# Reading a minibinder's interface with a DUF385 protein

A lysine stood out on the target, a DUF385 domain-containing protein from Litorivivens. Four residues of the starting 71-residue minibinder converged on it, two acidic and two hydrophobic, matching lysine's charged tip and greasy stem.

Target sequence: MANKYSDTAIRMNFLVKPLLRSPLHWLMSSNVALIRFKGRKSGKAFETPVAYTKFDNEFLIGLSETHNRQWWRNYREPWPLQLKYKRRWLEGEAHWLEPGSDAYRQSFDRIFKRVSYLPKIYKVYDFDAAQGLTDAQLQVLLDNGSGMVRFLAKPVAN

Starting binder: SGLTPDEQEAIIDRREDALGELFDRTLDVVIDTLRAKGASRKEIDAGVDAVAAVFNDFGSRLNAQDAALDN

In silico complex, binder last:
């Protein structure tokens, strides 16, 4: 093979800026996916890796330092997004979950219950799945600028 | 190698499951140890970041190895 590594693998190893600012960027390759989208007004195409937790066709994309990031602002209202899951580009729609809302709280509660090391990554050290996310723990997420984009993939044929 | 893409994915998935379990246990040990010594919140956060940095470096090496296997 003239290229020992795919362009995608090389780019993921060296040029993954948005992932490098996520608390999840340095954990696992199988929980990282490329997303593609177009800016709502500019129409410009963007591609960036994100960390996710998958629940069937729902992908919860956690973010850190959201004050210093721009791409989630594209999703204040539902908007198209493509996500490369393993070897396939999935089509669907994503939506930013308002920090502090019931949906936001539920989304973090769900990923923390699914992946036991995630609370610690988000600096929530006393999460108890039986109790769920407390008001104090929610405040830690808010104070740290944690965010959530919810992506719903269309069903994949066959 | 003679592995199919599905077989390669399965191997990667098993390794990452094992690394996730080790990461979780390592984080617990570090956090519990620091708490027992009266470490500040900032010191505990730094310890978590240090463990994550070690695991991120290891994960990056595995990703490079898996890309080479696609040859």
């Amino acid at each position: 093979m003239a290229n020992k590594y795919s362009d995608t693998a090389i780019r993921m190893n060296f040029l993954v800026k948005p992932l490098l600012r996520s608390p999840l960027h340095w954990l696992m390759s199988s929980n990282v996916a490329l997303i593609r989208f177009k800016g709502r007004k500019s129409g410009k195409a963007f591609e960036t890796p994100v960390a996710y937790t998958k629940f069937d066709n729902e992908f919860l994309i956690g973010l850190s330092e959201t004050h210093n990031r721009q791409w989630w602002r594209n999703y204040r209202e539902p908007w198209p997004l493509q996500l490369k899951y393993k070897r396939r580009w999935l089509e669907g729609e994503a939506h930013w979950l308002e920090p502090g809302s019931d949906a936001y709280r539920q989304s973090f509660d769900r990923i923390f219950k699914r992946v036991s090391y995630l609370p610690k990554i988000y600096k929530v050290y006393d999460f108890d799945a039986a109790q769920g996310l407390t008001d104090a723990q929610l405040q830690v997420l808010l104070d740290n600028g944690s965010g959530m984009v919810r992506f719903l993939a269309k069903p994949v044929a066959n | 190698s003679g592995l199919t893409p599905d077989e390669q994915e399965a191997i990667i998935d098993r390794r990452e499951d094992a690394l996730g379990e080790l990461f979780d246990r390592t984080l617990d040990v570090v956090i519990d140890t620091l708490r027992a010594k009266g470490a500040s919140r900032k010191e505990i956060d730094a310890g978590v970041d240090a463990v994550a940095a070690v695991f991120n470096d290891f994960g990056s090496r595995l990703n490079a190895q898996d890309a080479a296997l696609d040859n």

That lysine, target K120, faced the binder's first helix, while the second helix met target K123 and Y125. All structures were computer models, and the effects on binding were predicted from them rather than measured. Each variant was compared with the parent sequence, the best binder up to that point.

## 1. Positions 9 and 28

Mutating E to D at position 9 and D to L at position 28 had a strongly negative predicted effect. Binder E9 had only grazed target K86, whereas D28 had formed a salt bridge with target K120, which leucine cannot do. That loss may explain why no reliable pose emerged, though neither mutation was tested alone.

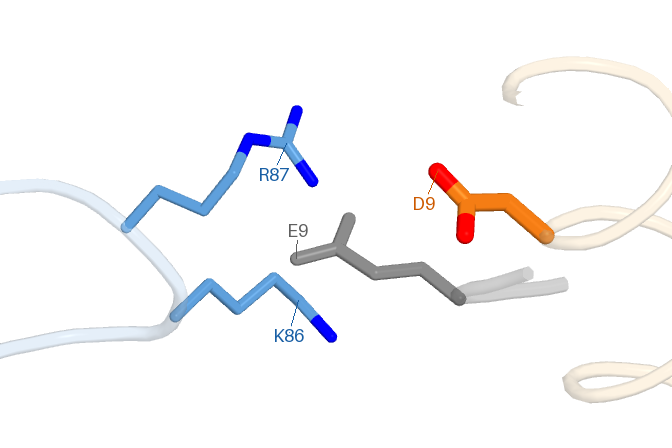
E to D at position 9 near target K86 and R87, overlaid on the parent's pose, with the old side chain gray, the new one orange and target residues blue. In every panel, a dashed line is a polar contact in that particular model; a bond that most other predictions lack is treated as absent in the text.

## 2. Position 49

The variant with D to W at position 49 ranked far lower. Binder D49, on the second helix, had paired with target K123. A bulky, neutral ring offered no matching charge, probably explaining the lack of a dependable complex.

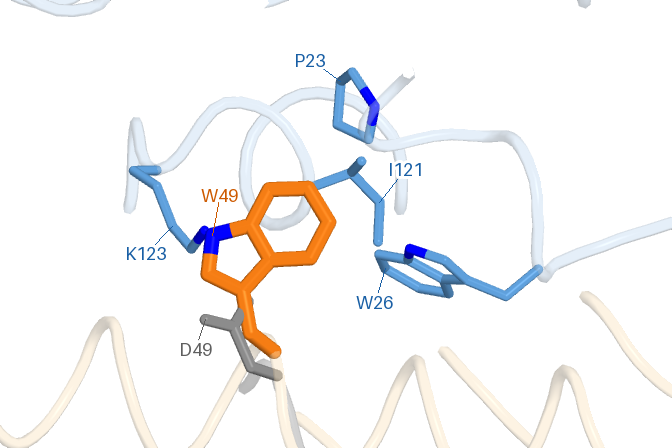
D to W at position 49 on the parent's pose, near target W26, I121 and K123.

## 3. Positions 31 and 48

Together, I to V at position 31 and V to K at position 48 were predicted to be severely damaging. Both original residues had rested against target Y125, one from each helix, and I31 also against target K120. Shrinking or charging this hydrophobic patch could each explain the uncertain placement.

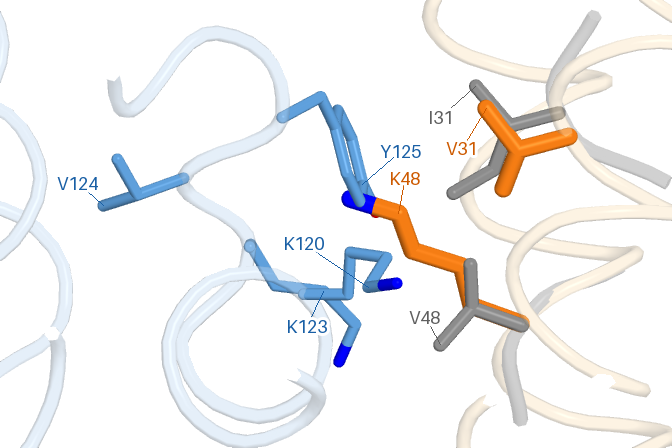
I to V at position 31 and V to K at position 48 on the parent's pose, near target K120, K123 and Y125.

## 4. Position 52

With A to Q at position 52, the binder ranked far lower. This second-helix alanine had made no lasting target contact, so lost contacts did not explain the unresolved pose. Glutamine may simply have needed too much room.

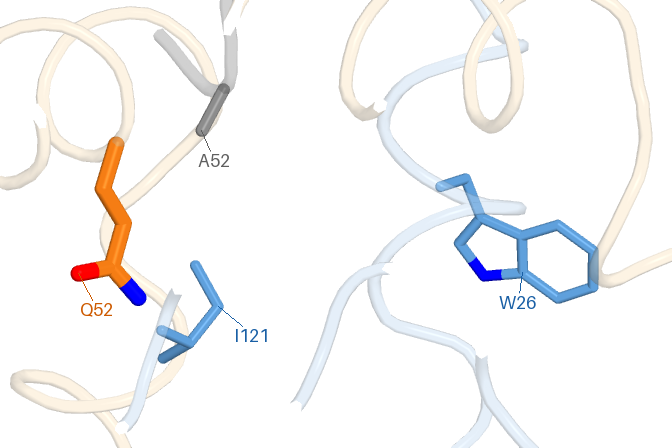
A to Q at position 52, near target W26 and I121.

## 5. Position 59

Mutating G to F at position 59 was predicted to be advantageous. Glycine had made no steady contact, but in a shifted pose the phenylalanine lay against target M28. Aromatic rings pair well with methionine, so the second helix probably gained a hydrophobic foothold. This variant became the parent sequence.

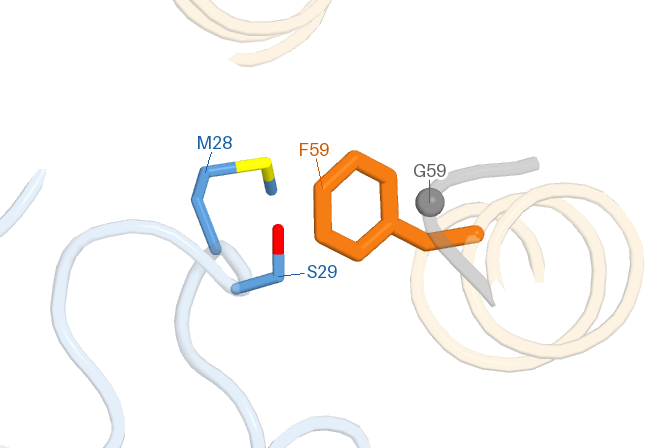
G to F at position 59, near target M28 and S29.

## 6. Positions 24 and 27

Combining D to F at position 24 with L to K at position 27 had a strongly negative predicted effect. Binder D24 had hydrogen-bonded to target S116, touched Y117 and paired with K120, which binder L27 also contacted. Removing an acid and adding a positive charge beside that lysine plausibly disrupted the site, and no trustworthy pose remained.

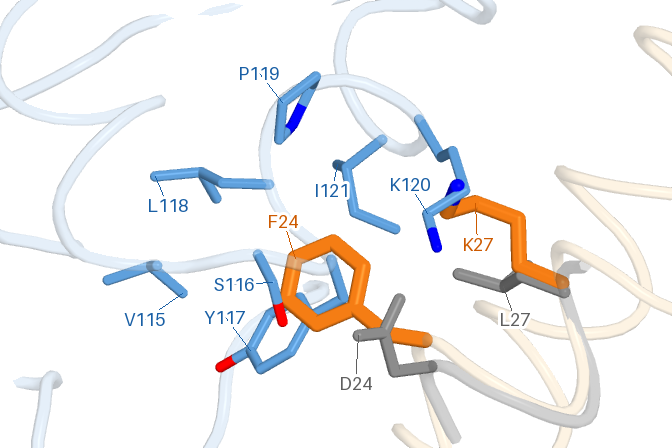
D to F at position 24 and L to K at position 27 on the parent's pose, near target S116, Y117 and K120.

## 7. Position 31

The mutation I to E at position 31 ranked far lower. Isoleucine had nestled against target K120 and Y125; with glutamate, the binder could not be placed reliably. Despite the nearby lysine, this spot apparently needed nonpolar surface.

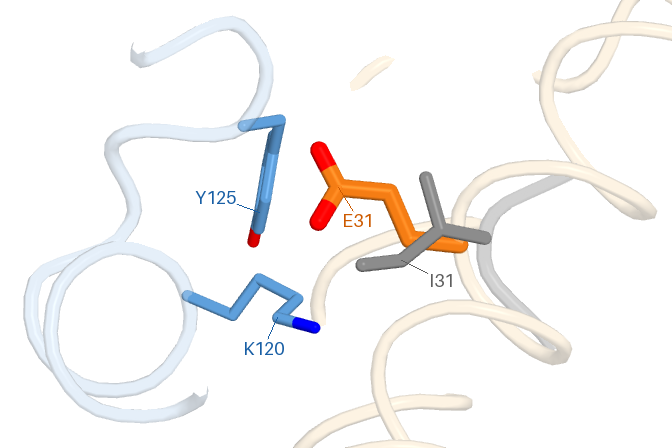
I to E at position 31 on the parent's pose, near target K120 and Y125.

## 8. Position 67

Changing A to E at position 67 was predicted to be tolerated, with essentially no change in rank. The pose moved, but neither residue, late in the second helix, steadily engaged the target. The mutation was not kept.

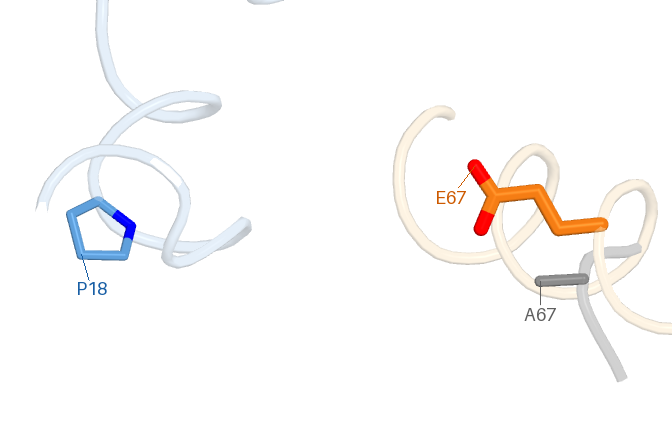
A to E at position 67, near target P18.

## 9. Positions 24 and 48

A variant carrying D to S at position 24 and V to E at position 48 ranked far lower. Serine could not reproduce the salt bridge to target K120, and glutamate put charge where valine had met target Y125. Either could account for the absence of a convincing pose.

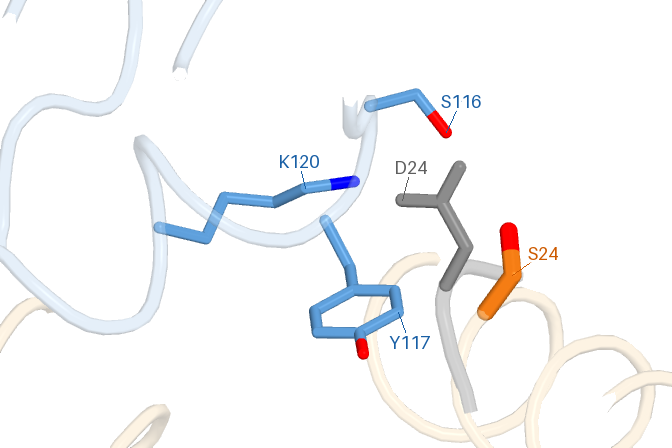
D to S at position 24 on the parent's pose, near target S116, Y117 and K120.

## 10. Position 27

For L to I at position 27, the predicted effect was negative. Isoleucine still touched target K120, but the pose shifted, and packing was lost between binder D24 and target S116 and between binder I31 and target K120. Branching closer to the backbone may have disturbed the first helix's fit.

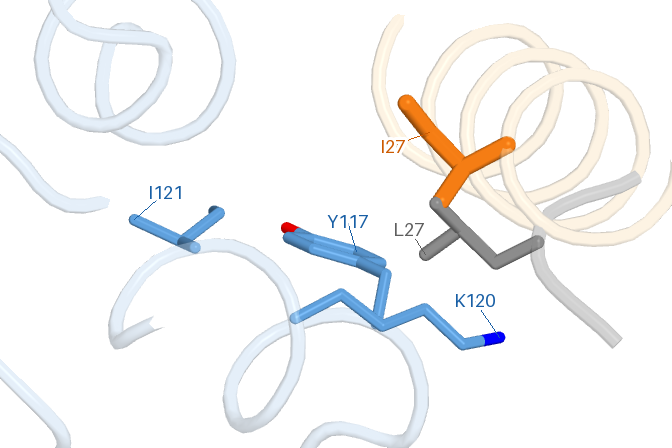
L to I at position 27, near target Y117, K120 and I121.

## 11. Position 41

Mutating R to K at position 41 left the rank about the same. In a shifted pose, lysine preserved the hydrogen bond to the backbone of target K123 but lost the packing against Y125, suggesting that this packing was dispensable. The parent sequence retained arginine.

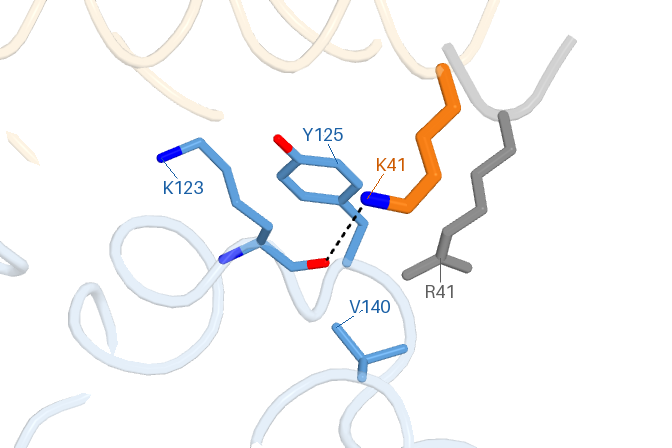
R to K at position 41, near target K123, Y125 and V140.

## 12. Positions 16 and 24

The pair E to S at position 16 and D to R at position 24 was predicted to be severely damaging. Glutamate's hydrogen bonds to target S29 and S30 gave way to faint contacts with target L27 and S30 as the pose moved. Arginine still lay against target S116 and Y117, but without the S116 hydrogen bond or K120 salt bridge. Charge reversal was a likely cause, though it was not isolated.

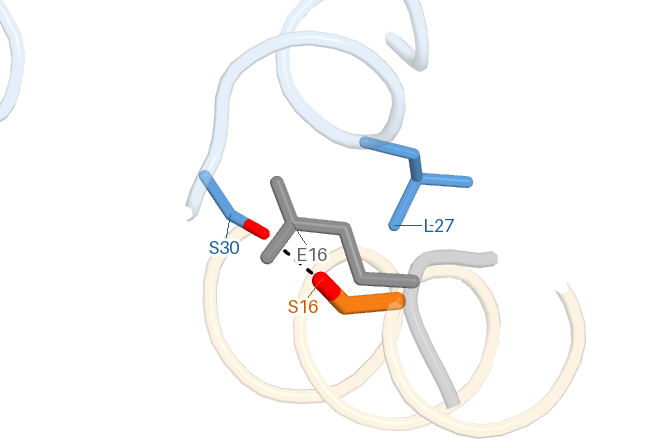
E to S at position 16 near target L27 and S30, with the parent overlaid on the new pose.

## 13. Position 60

The predicted effect of S to R at position 60 was neutral. Neither residue held a target contact. Binder N56 gained a hydrogen bond to the backbone of target L27, and binder F59 reached target W26, without evident benefit. Serine stayed.

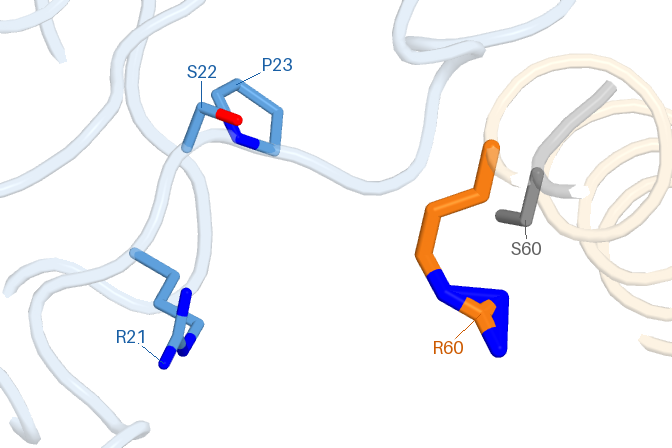
S to R at position 60, near target R21, S22 and P23.

## 14. Positions 41 and 56

With R to L at position 41 and N to V at position 56, the binder ranked lower. In the altered pose, leucine still touched target Y125 but could not hydrogen-bond to the K123 backbone. Valine lost asparagine's bond to the target H25 backbone and its contact with W26. Either missing polar group may have mattered.

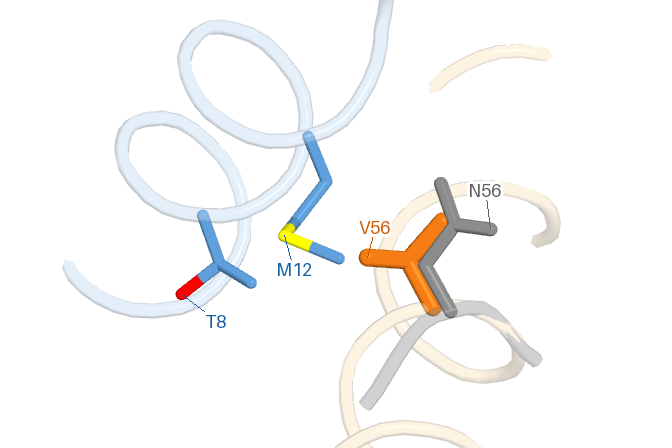
N to V at position 56 near target T8 and M12, with the parent overlaid on the new pose.

## 15. Position 45

Mutating D to I at position 45 had a strongly negative predicted effect. Aspartate had leaned on target K123 and hydrogen-bonded to Y125. Isoleucine offered neither a bond acceptor nor a complementary charge, which may be why no credible pose was found.

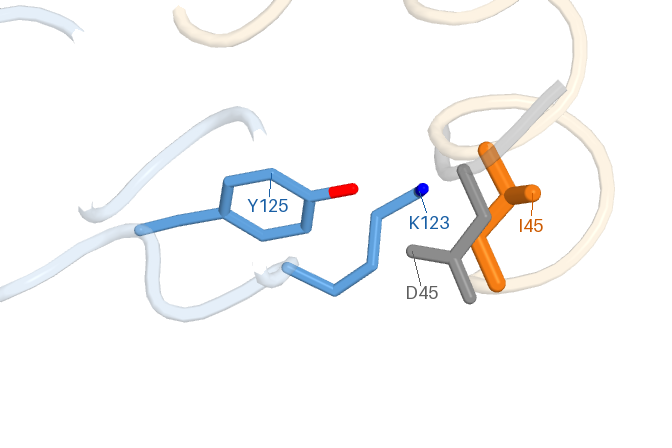
D to I at position 45 on the parent's pose, near target K123 and Y125.

## 16. Position 12

The variant with I to V at position 12 ranked about level with the parent sequence. Neither side chain consistently reached the target, although the pose shifted and binder N56 gained a hydrogen bond to the target L27 backbone. Valine was not carried forward.

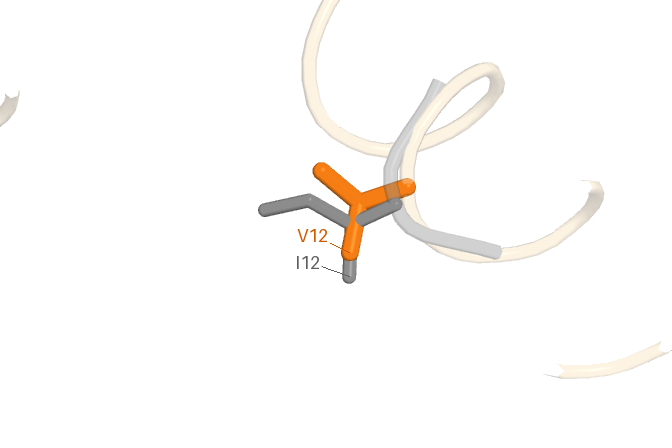
I to V at position 12, with the parent overlaid on the new pose and no target residue close enough to draw.

## 17. Position 16

For E to N at position 16, the predicted effect was positive. Glutamate had hydrogen-bonded to target S29 and S30, while asparagine merely brushed S30, so local contacts did not explain the gain. Perhaps it came from the shifted pose, which brought binder F59 against target L27. This became the parent sequence.

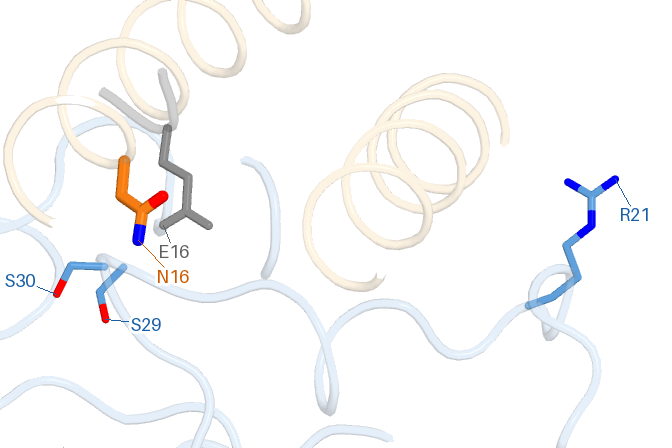
E to N at position 16, near target R21, S29 and S30.

## 18. Position 16

The mutation N to M at position 16 ranked lower. The light touch on target S30 vanished, the pose moved, and binder F59 left target L27. A small polar residue seemed to suit this serine-bearing loop better, and asparagine stayed.

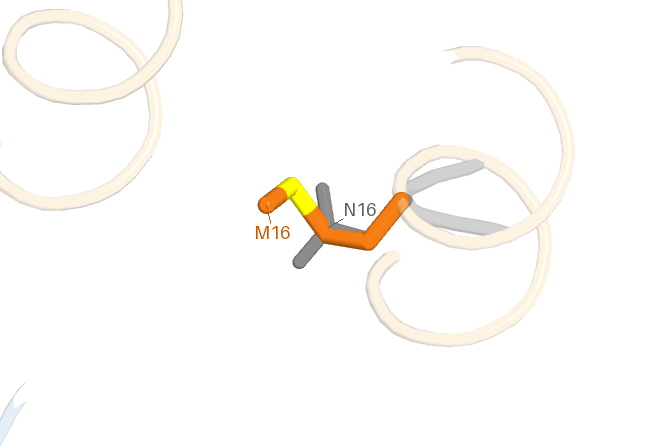
N to M at position 16, with the parent overlaid on the new pose and no target residue close enough to draw.

## 19. Positions 23 and 66

Together, F to L at position 23 and D to K at position 66 were predicted to be advantageous. Leucine kept contact with target Y117 but lost I121, while lysine skimmed target S30, where aspartate had had no steady partner.

As the pose shifted, binder N16 settled against target S30, binder F59 traded target L27 for S29, and binder N63 hydrogen-bonded to the target S29 backbone. Binder E9 lost its packing against target K86 and R87. Better seating on the loop may explain the gain, but neither mutation could be credited alone. Both were kept.

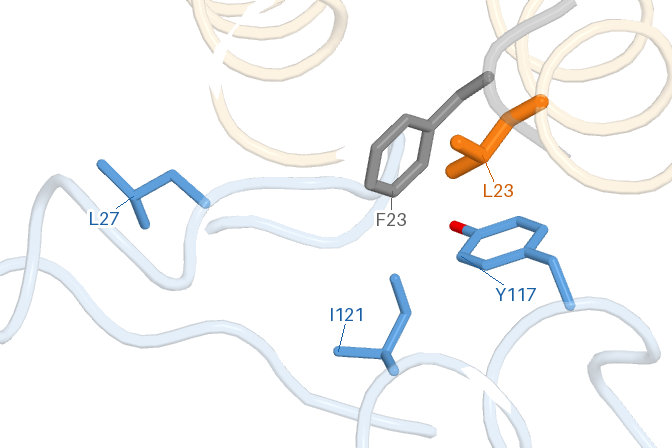
F to L at position 23, near target L27, Y117 and I121.

## What the target wanted from a binder

Variant 19 was the best overall, ranking far higher than the start and differing from it at N16, L23, F59 and K66.

Final binder: SGLTPDEQEAIIDRRNDALGELLDRTLDVVIDTLRAKGASRKEIDAGVDAVAAVFNDFFSRLNAQKAALDN

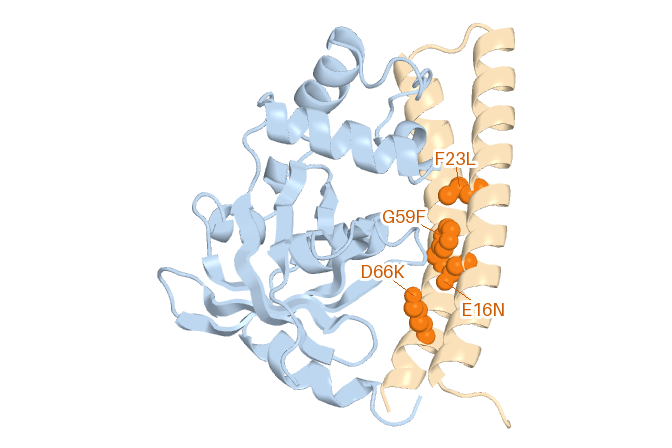
The final complex, with the target pale blue, the binder pale orange and side chains that differ from the start as orange spheres.

The predictions favored acids facing the target's lysines: binder D24 and D28 at target K120, and binder D45 and D49 around target K123. Beside them, they favored aliphatic side chains at binder positions 27, 31 and 48, covering target K120 and Y125, and a hydrogen-bond donor such as arginine or lysine at position 41. Along the target loop from L27 to S30, they preferred phenylalanine at binder position 59 and asparagine at 16. Binder L23 and K66 were supported only as a pair.

The predictions argued against replacing those acids with hydrophobic or basic residues, charging the nonpolar patch, using isoleucine at position 27, or putting a larger polar residue at position 52, whose alanine finally rested against target M28. Mutations at binder positions 12, 60 and 67, which lacked steady contacts, made little difference.